Side-chain changes in a minibinder against bacterial Dps

The target was the bacterial DNA protection during starvation protein, Dps, a ferritin-like protein that guards DNA against oxidative damage. The site was a mostly helical surface where acidic residues surround a small nonpolar patch.

Target sequence: MKSNNLIELLNKNLSNLQLIYVKLHNYHWNVKGMNFKLIHEMTESYYDYFAEQYDEVAERIVQLGGKPFATLSDYSKNASLKEETKNDYDTKYILNSILSDFEALNKEYKEISKAAGDAEDAVTEALADDDVKWLEKEIWMVKASLY

Starting minibinder, 79 residues: YHDASYEQARSYYNQLVWLSANRDNFPSIRAFMDEASRRLREVQDFAARGEHYSPRARRLAPRTIHAYEKMLKHAAKKL

The two are predicted to dock like this:
């Protein structure tokens, strides 16, 4: 029975990681203009990172005795991030969308970190805190690019 | 294709997961902390040799170390 709240948080996170993975590919393919190479390479670096985190979160759910969501229907139903449905947008739009999603994910990982700490689950707590550190660095970078 | 440095980093991470799940099976919190500290030193030594490790190994080893540090901090509160 321990970690039941934590497993729910991790499964929401897993769903959001899949959503942002798809969204970053949309931007990777469809960005146009002078900043194409910059955004193309940045979004690839980001979705590679989230693919690795996705696997780590899913495996952690299993290690905790939970069942990771593994269908697109479950991801769509349980994610809080919004899908990108446009295919015509500029660099500023993309950076603001990424910033918004990264801030939401950062808050989510802080919730996971707190819940894991309360459960004395150092492994999950460290996982979440490492993602907070990465996200806060990248949020800083994205904000600077928007300035 | 096998990534030997990542497979080794993964093995250390799996050892960490096992140790975390089995904390209560140690005869005392100090015995647990002694074993966790010994394993942490092994991961630190592995990470220190990592100049040419794959990117996945270079990311995973520091995360494993960070988790050991948190685990020892939690355990120390129970002394």
């Amino acid at each position: 029975m321990k970690s039941n709240n934590l497993i729910e948080l991790l499964n929401k996170n897993l769903s959001n990681l899949q959503l942002i993975y798809v969204k970053l590919h949309n931007y990777h393919w469809n960005v146009k203009g002078m900043n194409f190479k910059l955004i193309h390479e940045m979004t690839e670096s980001y979705y590679d990172y989230f693919a690795e985190q996705y696997d780590e979160v899913a495996e952690r759910i299993v290690q905790l005795g939970g069942k990771p969501f593994a269908t697109l229907s479950d991801y769509s139903k349980n994610a809080s991030l919004k899908e990108e449905t446009k295919n015509d947008y500029d660099t500023k739009y993309i950076l603001n969308s990424i910033l918004s999603d990264f801030e939401a994910l950062n808050k989510e990982y802080k919730e996971i970190s707190k819940a894991a700490g309360d459960a004395e689950d150092a492994v999950t707590e460290a996982l979440a805190d490492d993602d907070v550190k990465w996200l806060e660095k990248e949020i800083w970078m994205v904000k600077a690019s928007l300035y | 294709y096998h990534d030997a440095s990542y497979e080794q980093a993964r093995s250390y991470y799996n050892q960490l997961v096992w140790l975390s799940a089995n904390r209560d099976n140690f005869p005392s919190i100090r015995a647990f902390m002694d074993e966790a500290s010994r394993r942490l030193r092994e991961v630190q030594d592995f990470a220190a040799r990592g100049e040419h490790y794959s990117p996945r190994a270079r990311r995973l080893a520091p995360r494993t170390i960070h988790a050991y540090e948190k685990m020892l901090k939690h355990a120390a509160k129970k002394l």

All structures and binding outcomes here were predicted by computation, and none was confirmed by measurement.

On the target, A122, V123, A126 and L127 formed the patch, bordered by E120, D121, E125, D129 and D130, while a neighbouring helix supplied Y49, E52, Q53, E56, E59, R60 and Q63. The binder faced this surface with helices 1 and 3. Each variant was made from the best design so far and compared with it, and only improvements were carried forward.

With L16F and K70Q together, predicted binding suffered badly. Binder L16, on helix 1, had rested against target V123, while K70, on helix 3, had lain across target A122, E125 and A126 and formed a salt bridge with D129. The variant could not be placed on the target with confidence, so there were no new contacts to read, and this pair alone could not show which change was responsible.

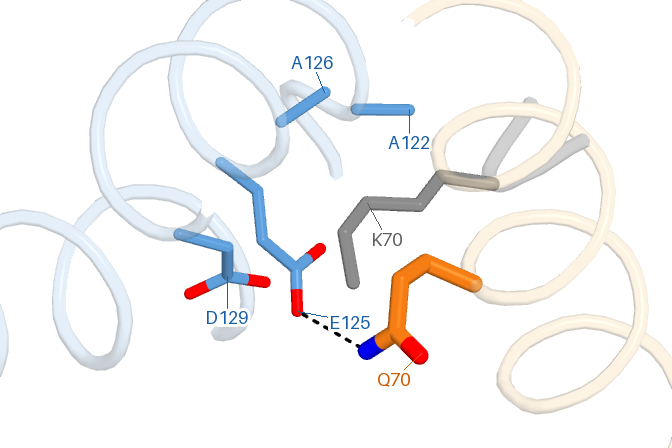
Binder K70Q beside target A122, E125, A126 and D129, with the old side chain gray, the new one orange and target residues blue. Dashes in these pictures mark polar contacts in a single prediction; some don't hold up in repeat predictions, and the text doesn't count them.

Against the starting design, V17L lost on predicted binding. The valine, on helix 1, had packed against target Q63, and leucine kept that contact while also reaching V123. The contacts did not explain the loss, though a longer side chain may have fitted the space less comfortably.

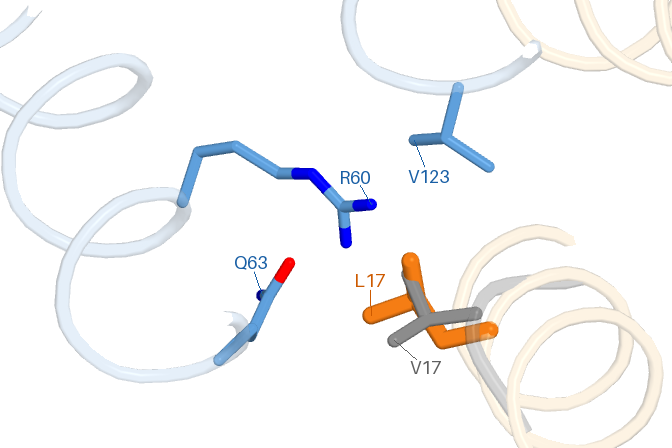
Binder V17L with target R60, Q63 and V123.

The pair R63F and M71Y, both on helix 3, was computed to be far worse. Binder R63 had hydrogen-bonded to target Y49 and Q53, formed salt bridges with E56 and D131, and leaned on D130. Binder M71 had touched target A122. No reliable pose emerged. Phenylalanine cannot replace those polar interactions, and tyrosine is bulkier and stiffer than methionine, so either change could have contributed.

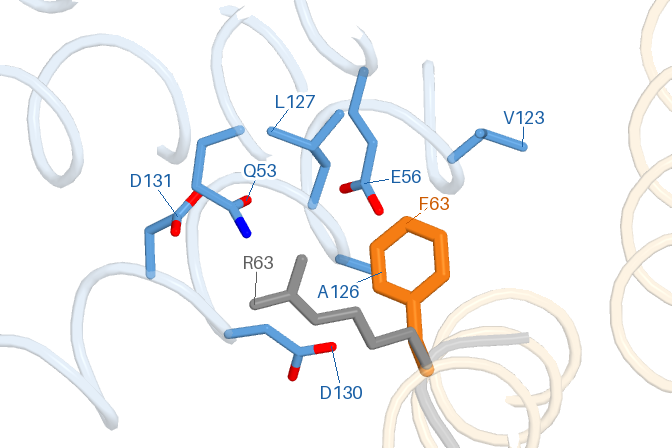
Binder R63F among target Q53, E56, L127, D130 and D131.

After L16F alone, the binder was expected to bind far more loosely. Leucine had packed against target V123, but with phenylalanine the complex had no dependable arrangement, plausibly because the ring lacked room. This change was therefore enough to account for the earlier result with K70Q, whose own effect remained unknown.

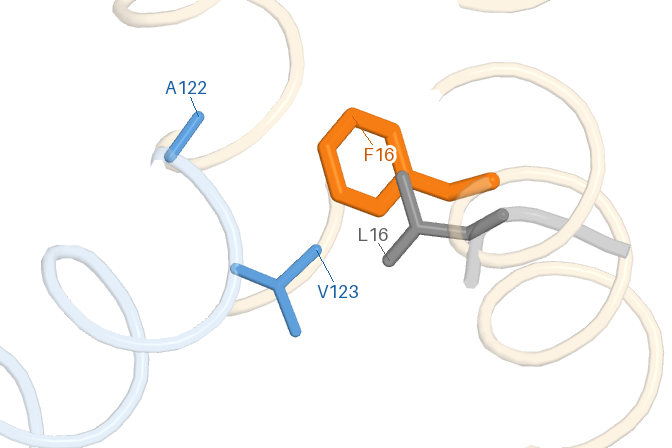
Binder L16F next to target A122 and V123.

A67W was predicted to make the design bind the target far worse. Binder A67, on helix 3, had only grazed target A122, V123 and A126, and the tryptophan variant could not be confidently positioned. Such light contact can look like a cavity waiting to be filled, but here it probably marked a close approach with no space for an indole.

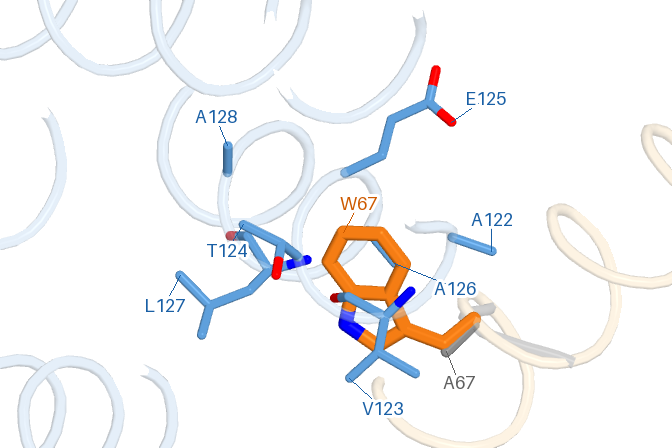
Binder A67W, laid onto the earlier design's pose, with target residues A122 through A128.

With A67S, predicted binding was essentially unaffected. Serine brushed the same target residues as alanine. Binder R63 gained packing against target L127 and a salt bridge to D130 but lost its hydrogen bond to Y49, and binder M71 lost its packing on target A122. Position 67 seemed to tolerate a small side chain even with a hydroxyl, and alanine stayed.

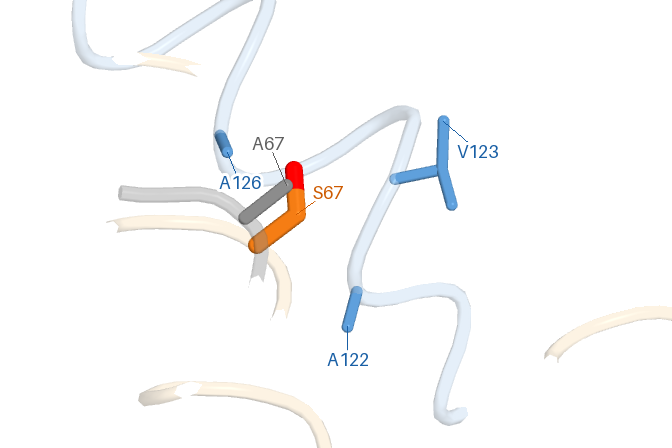
Binder A67S facing target A122, V123 and A126.

Against the best design so far, still the starting one, R10E with Y13W lost on modelled binding. On helix 1, binder R10 had formed a salt bridge with target E59, whereas glutamate found no lasting partner. Binder Y13 had skimmed target Q63 and V123, and tryptophan packed against V123. Binder R63 also lost its packing on target D130. Reversing a charge beside an acidic helix was a plausible cost, but it could not be separated from the effect of the larger ring.

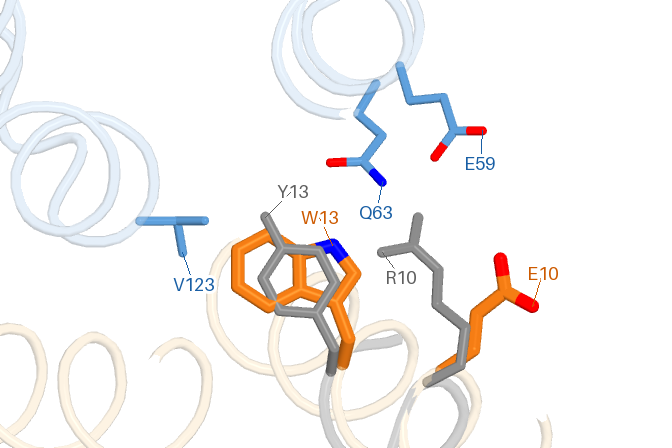
Binder Y13W and R10E with target E59, Q63 and V123.

L16K came out far worse than the starting design in the calculation, and no trustworthy pose remained. Lysine would have put a long, charged side chain where leucine had met the nonpolar target V123, so its length, the cost of burying its charge, or both may have counted against it.

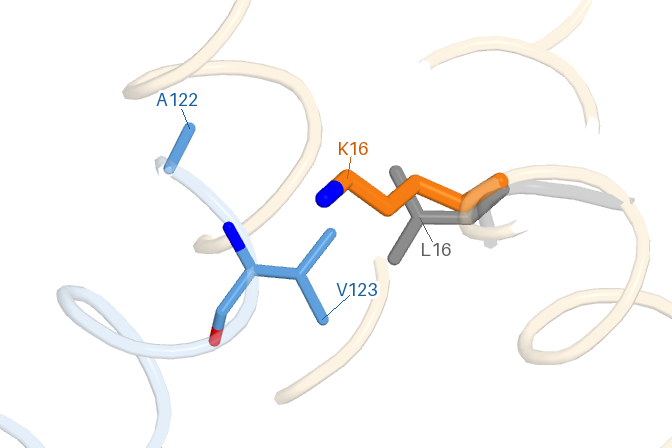
Binder L16K, laid onto the earlier design's pose, near target A122 and V123.

After L16A, the binder was predicted to bind far more tightly, and this became the best design so far. Alanine only just reached target V123, where leucine had packed, but binder A67 now settled against that valine. Binder R63 gained packing on target L127 and a salt bridge with D130, while losing its hydrogen bond to Y49. Binder R10 exchanged target E59 for E56. Taken with the phenylalanine and lysine results, this suggested that even leucine had been too large, and that trimming it let helix 3 seat better on the patch.

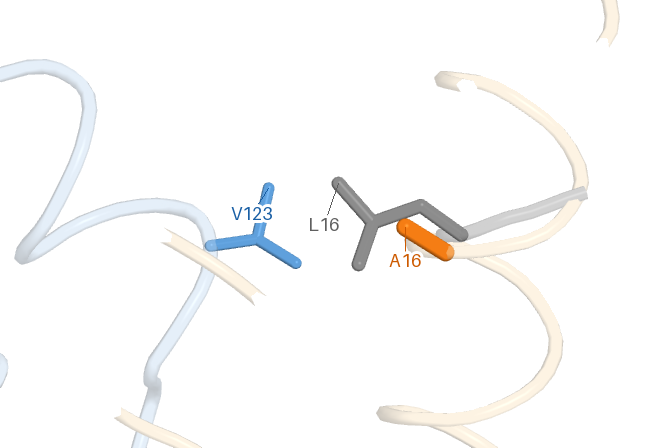
Binder L16A beside target V123.

R63D with H74K was computed to make this new design bind far worse. Binder R63 had engaged target Q53, A126, L127 and D130, and H74, further along helix 3, had packed against target G117, E120 and A122 and hydrogen-bonded to E125. The variant had no convincing placement. Aspartate was probably repelled by the nearby carboxylates, although losing the histidine ring may also have mattered.

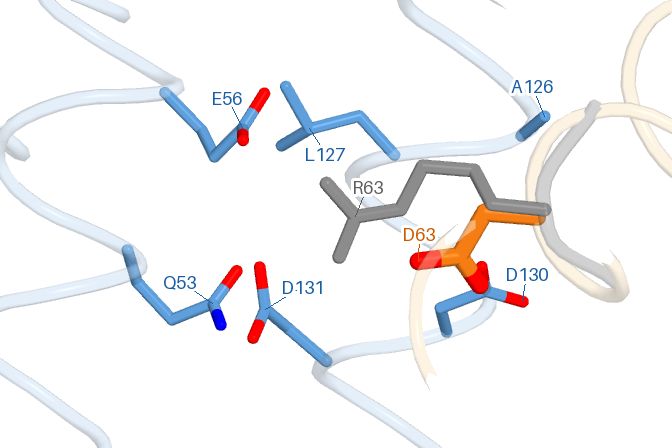
Binder R63D, laid onto the earlier design's pose, among target Q53, E56, A126, L127, D130 and D131.

With R23S and R63Y, predicted binding suffered severely, and the pose again became uncertain. The pair removed the salt bridges from binder R23, on helix 1, to target E120 and from binder R63 to target D130. Tyrosine can pack and hydrogen-bond, but it offers an acidic surface no positive charge. The pair did not show how the cost was divided.

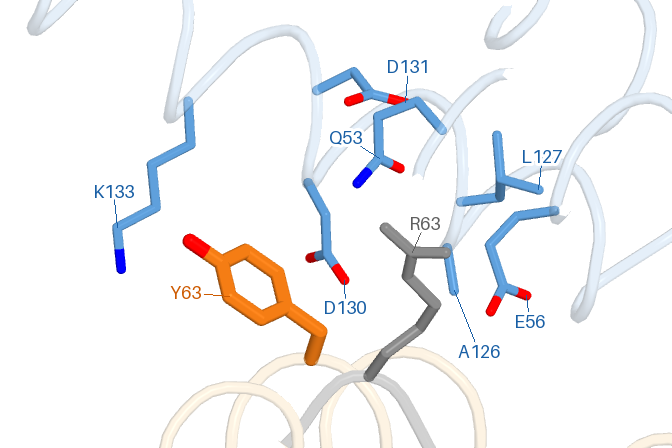
Binder R63Y, laid onto the earlier design's pose, near target E56, A126, L127, D130 and K133.

Against the best design so far, R10K with H66M roughly tied on predicted binding and was not kept. Lysine paired with target E59 where arginine had paired with E56. On helix 3, methionine traded the histidine's hydrogen bond to target D130 for packing on A126. Binder R56 also came against target E52, and binder R63 bridged to target E56. The exchanges appeared to balance.

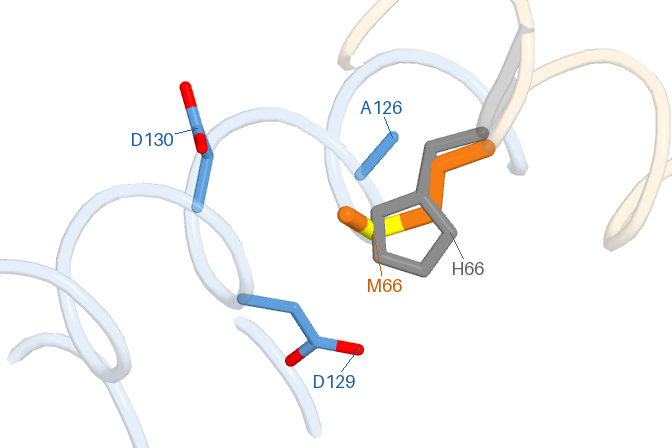
Binder H66M with target A126, D129 and D130.

S20Q with K70L was computed to be better, and both changes were carried forward alongside L16A. Binder S20, on helix 1, had scarcely reached target A122 and V123. Glutamine hydrogen-bonded to the backbone of target E120 and A122 and packed against D121 and V123. Leucine kept the lysine's packing on target A122, E125 and A126 but gave up its salt bridges to E125 and D129.

Elsewhere, binder R56 and R63 gained salt bridges to target E52 and E56 respectively, and binder H66 moved its hydrogen bond from target D130 to D129. Binder R63 lost its bond to target Q53, and binder A67 its packing on target V123. The new backbone bonds were an attractive explanation, but neither change was made alone.

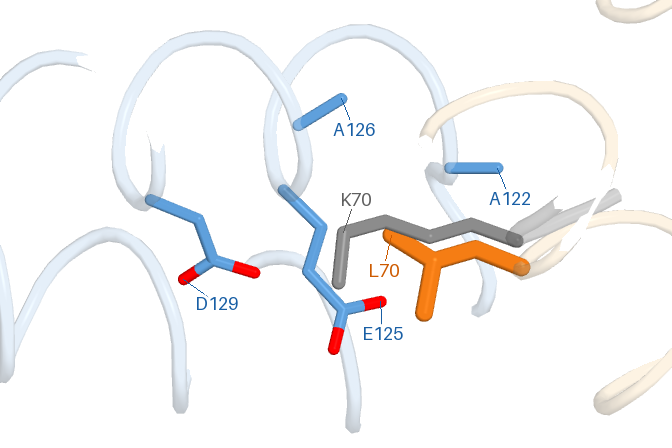
Binder K70L across from target A122, E125, A126 and D129.

After V17F, the binder was expected to bind much more loosely. Valine had been touching both target Q63 and V123, whereas phenylalanine lay against R60 and Q63 and no longer packed on V123. Binder Q20 rearranged its hydrogen bonds, and binder H74 lost its packing on target A122. With the smaller loss for leucine earlier, this suggested that position 17 had little room beyond a valine.

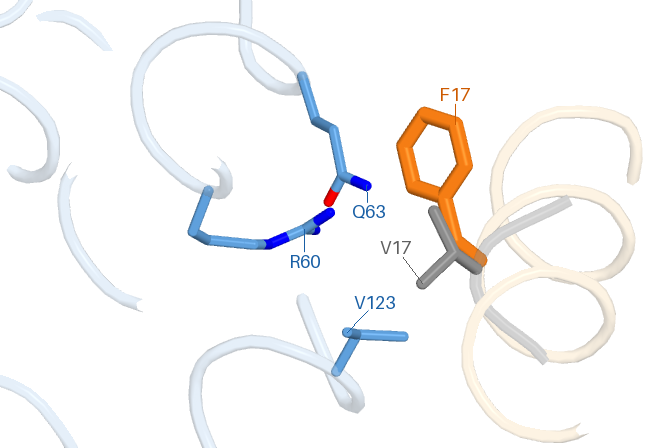
Binder V17F with target R60, Q63 and V123.

R59P with L70A was predicted to make the design bind far worse. Binder R59 had formed a salt bridge with target E52, and proline made no steady contact. Alanine kept only target A122 of the residues leucine had covered. The pose shifted, and binder H74 came off target G117. Proline may have distorted helix 3, and alanine may have left too much of the patch uncovered.

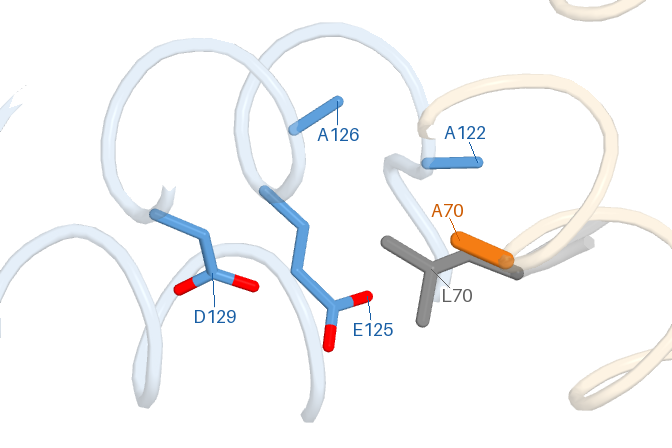
Binder L70A with target A122, E125, A126 and D129.

With R59L and R63S, predicted binding suffered. Leucine found nothing to replace the salt bridge to target E52. Serine managed a hydrogen bond to target D130, in place of the arginine's salt bridges to E56 and D130 and its packing on A126 and L127. Binder R23 also let go of target E120. Removing two positive charges from this face was a likely cost, though neither was isolated.

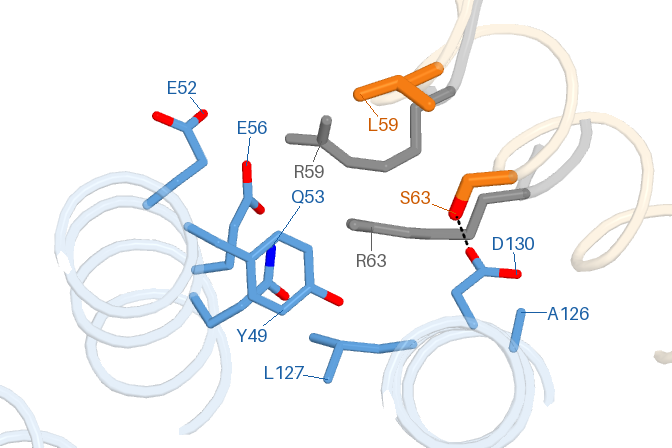
Binder R63S and R59L with target E52, E56, A126, L127 and D130.

Against the best design so far, Q20K with K78T lost on computed binding. Lysine still packed against target D121 and V123 but lacked the glutamine's backbone hydrogen bonds. At the end of helix 3, threonine dropped the salt bridge from binder K78 to target E120, and binder R23 lost its bond to that residue's backbone. Both changes plausibly loosened the hold on the target's loop.

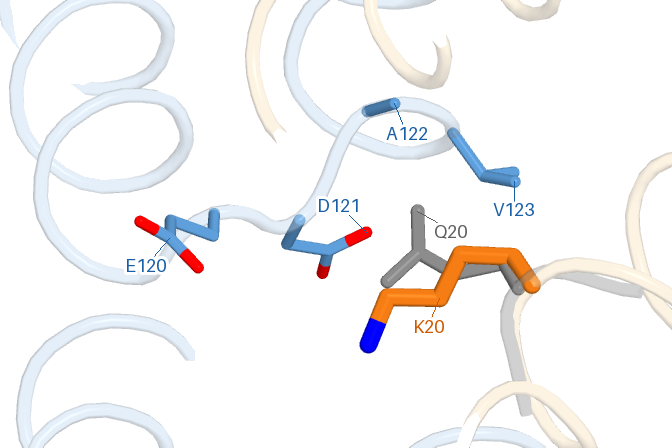
Binder Q20K beside target E120, D121, A122 and V123.

R23E was computed to be about equivalent to the best design so far, and arginine stayed. It had held target E120 through a salt bridge and a backbone hydrogen bond, while glutamate made no persistent contact. Binder Q20 traded its bond to the target E120 backbone for bonds to D121 and the V123 backbone. Either that compensated or the arginine contributed little, which hinted that R63Y had been the costlier partner of R23S.

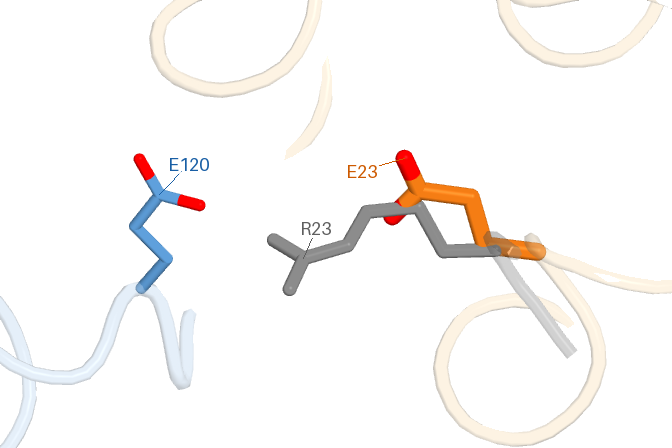
Binder R23E near target E120.

After Q20E, the binder was predicted to bind more loosely. Like glutamine, glutamate packed along the target's loop and bonded to backbone, now at A122 and V123, and it even gained a salt bridge to target R60. However, its charge sat close to target D121, and binder R23 lost its salt bridge to target E120. Since the two side chains are nearly identical in shape, charge was the likeliest cause.

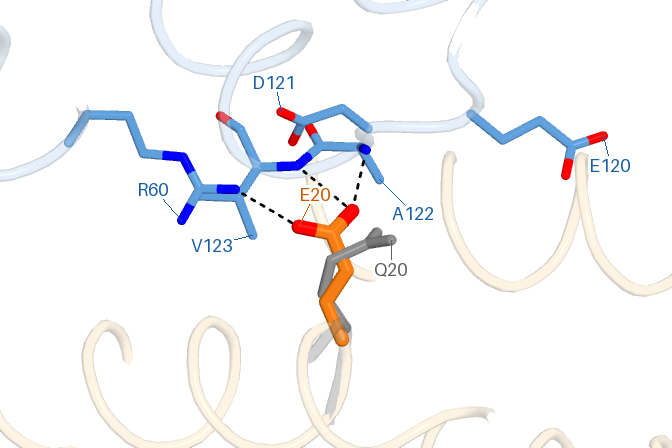
Binder Q20E with target R60, E120, D121, A122 and V123.

The best design overall carried L16A, S20Q and K70L. It was predicted to bind far better than the start, with a confidently modelled interface.

Final sequence: YHDASYEQARSYYNQAVWLQANRDNFPSIRAFMDEASRRLREVQDFAARGEHYSPRARRLAPRTIHAYELMLKHAAKKL

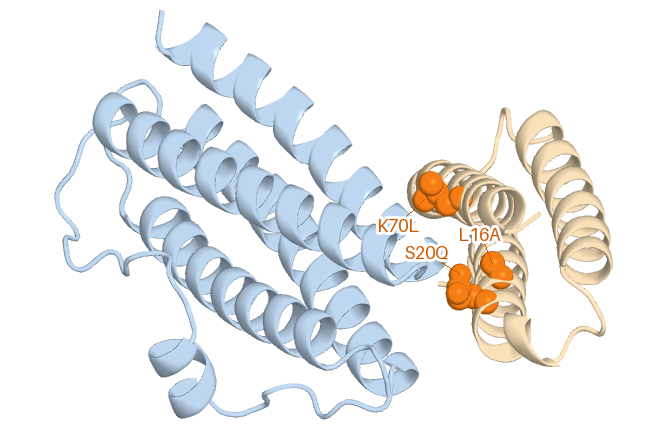
The final complex, with the target pale blue, the binder pale orange and the side chains that differ from the start as orange spheres.

The predictions favored a binder that fitted closely around target A122, V123 and A126, with alanine at binder position 16, valine at 17, and alanine or serine at 67. In the best design, binder L70, M71 and H74 covered the patch and its edge, and a neutral glutamine at 20 reached the backbone of the target's loop. Along the acidic rim, binder R10, R56, R59, R63 and K78 supplied positive charge, and H66 a hydrogen bond. Arginine at 63 combined salt bridges with packing, and every variant lacking it fared worse, though always with a second change present. Binder positions 23 and 66 appeared more forgiving. The predictions argued against added bulk at 16, 17 and 67, against a negative charge at 20 and, less directly, against stripping arginines from helix 3 or putting proline into it.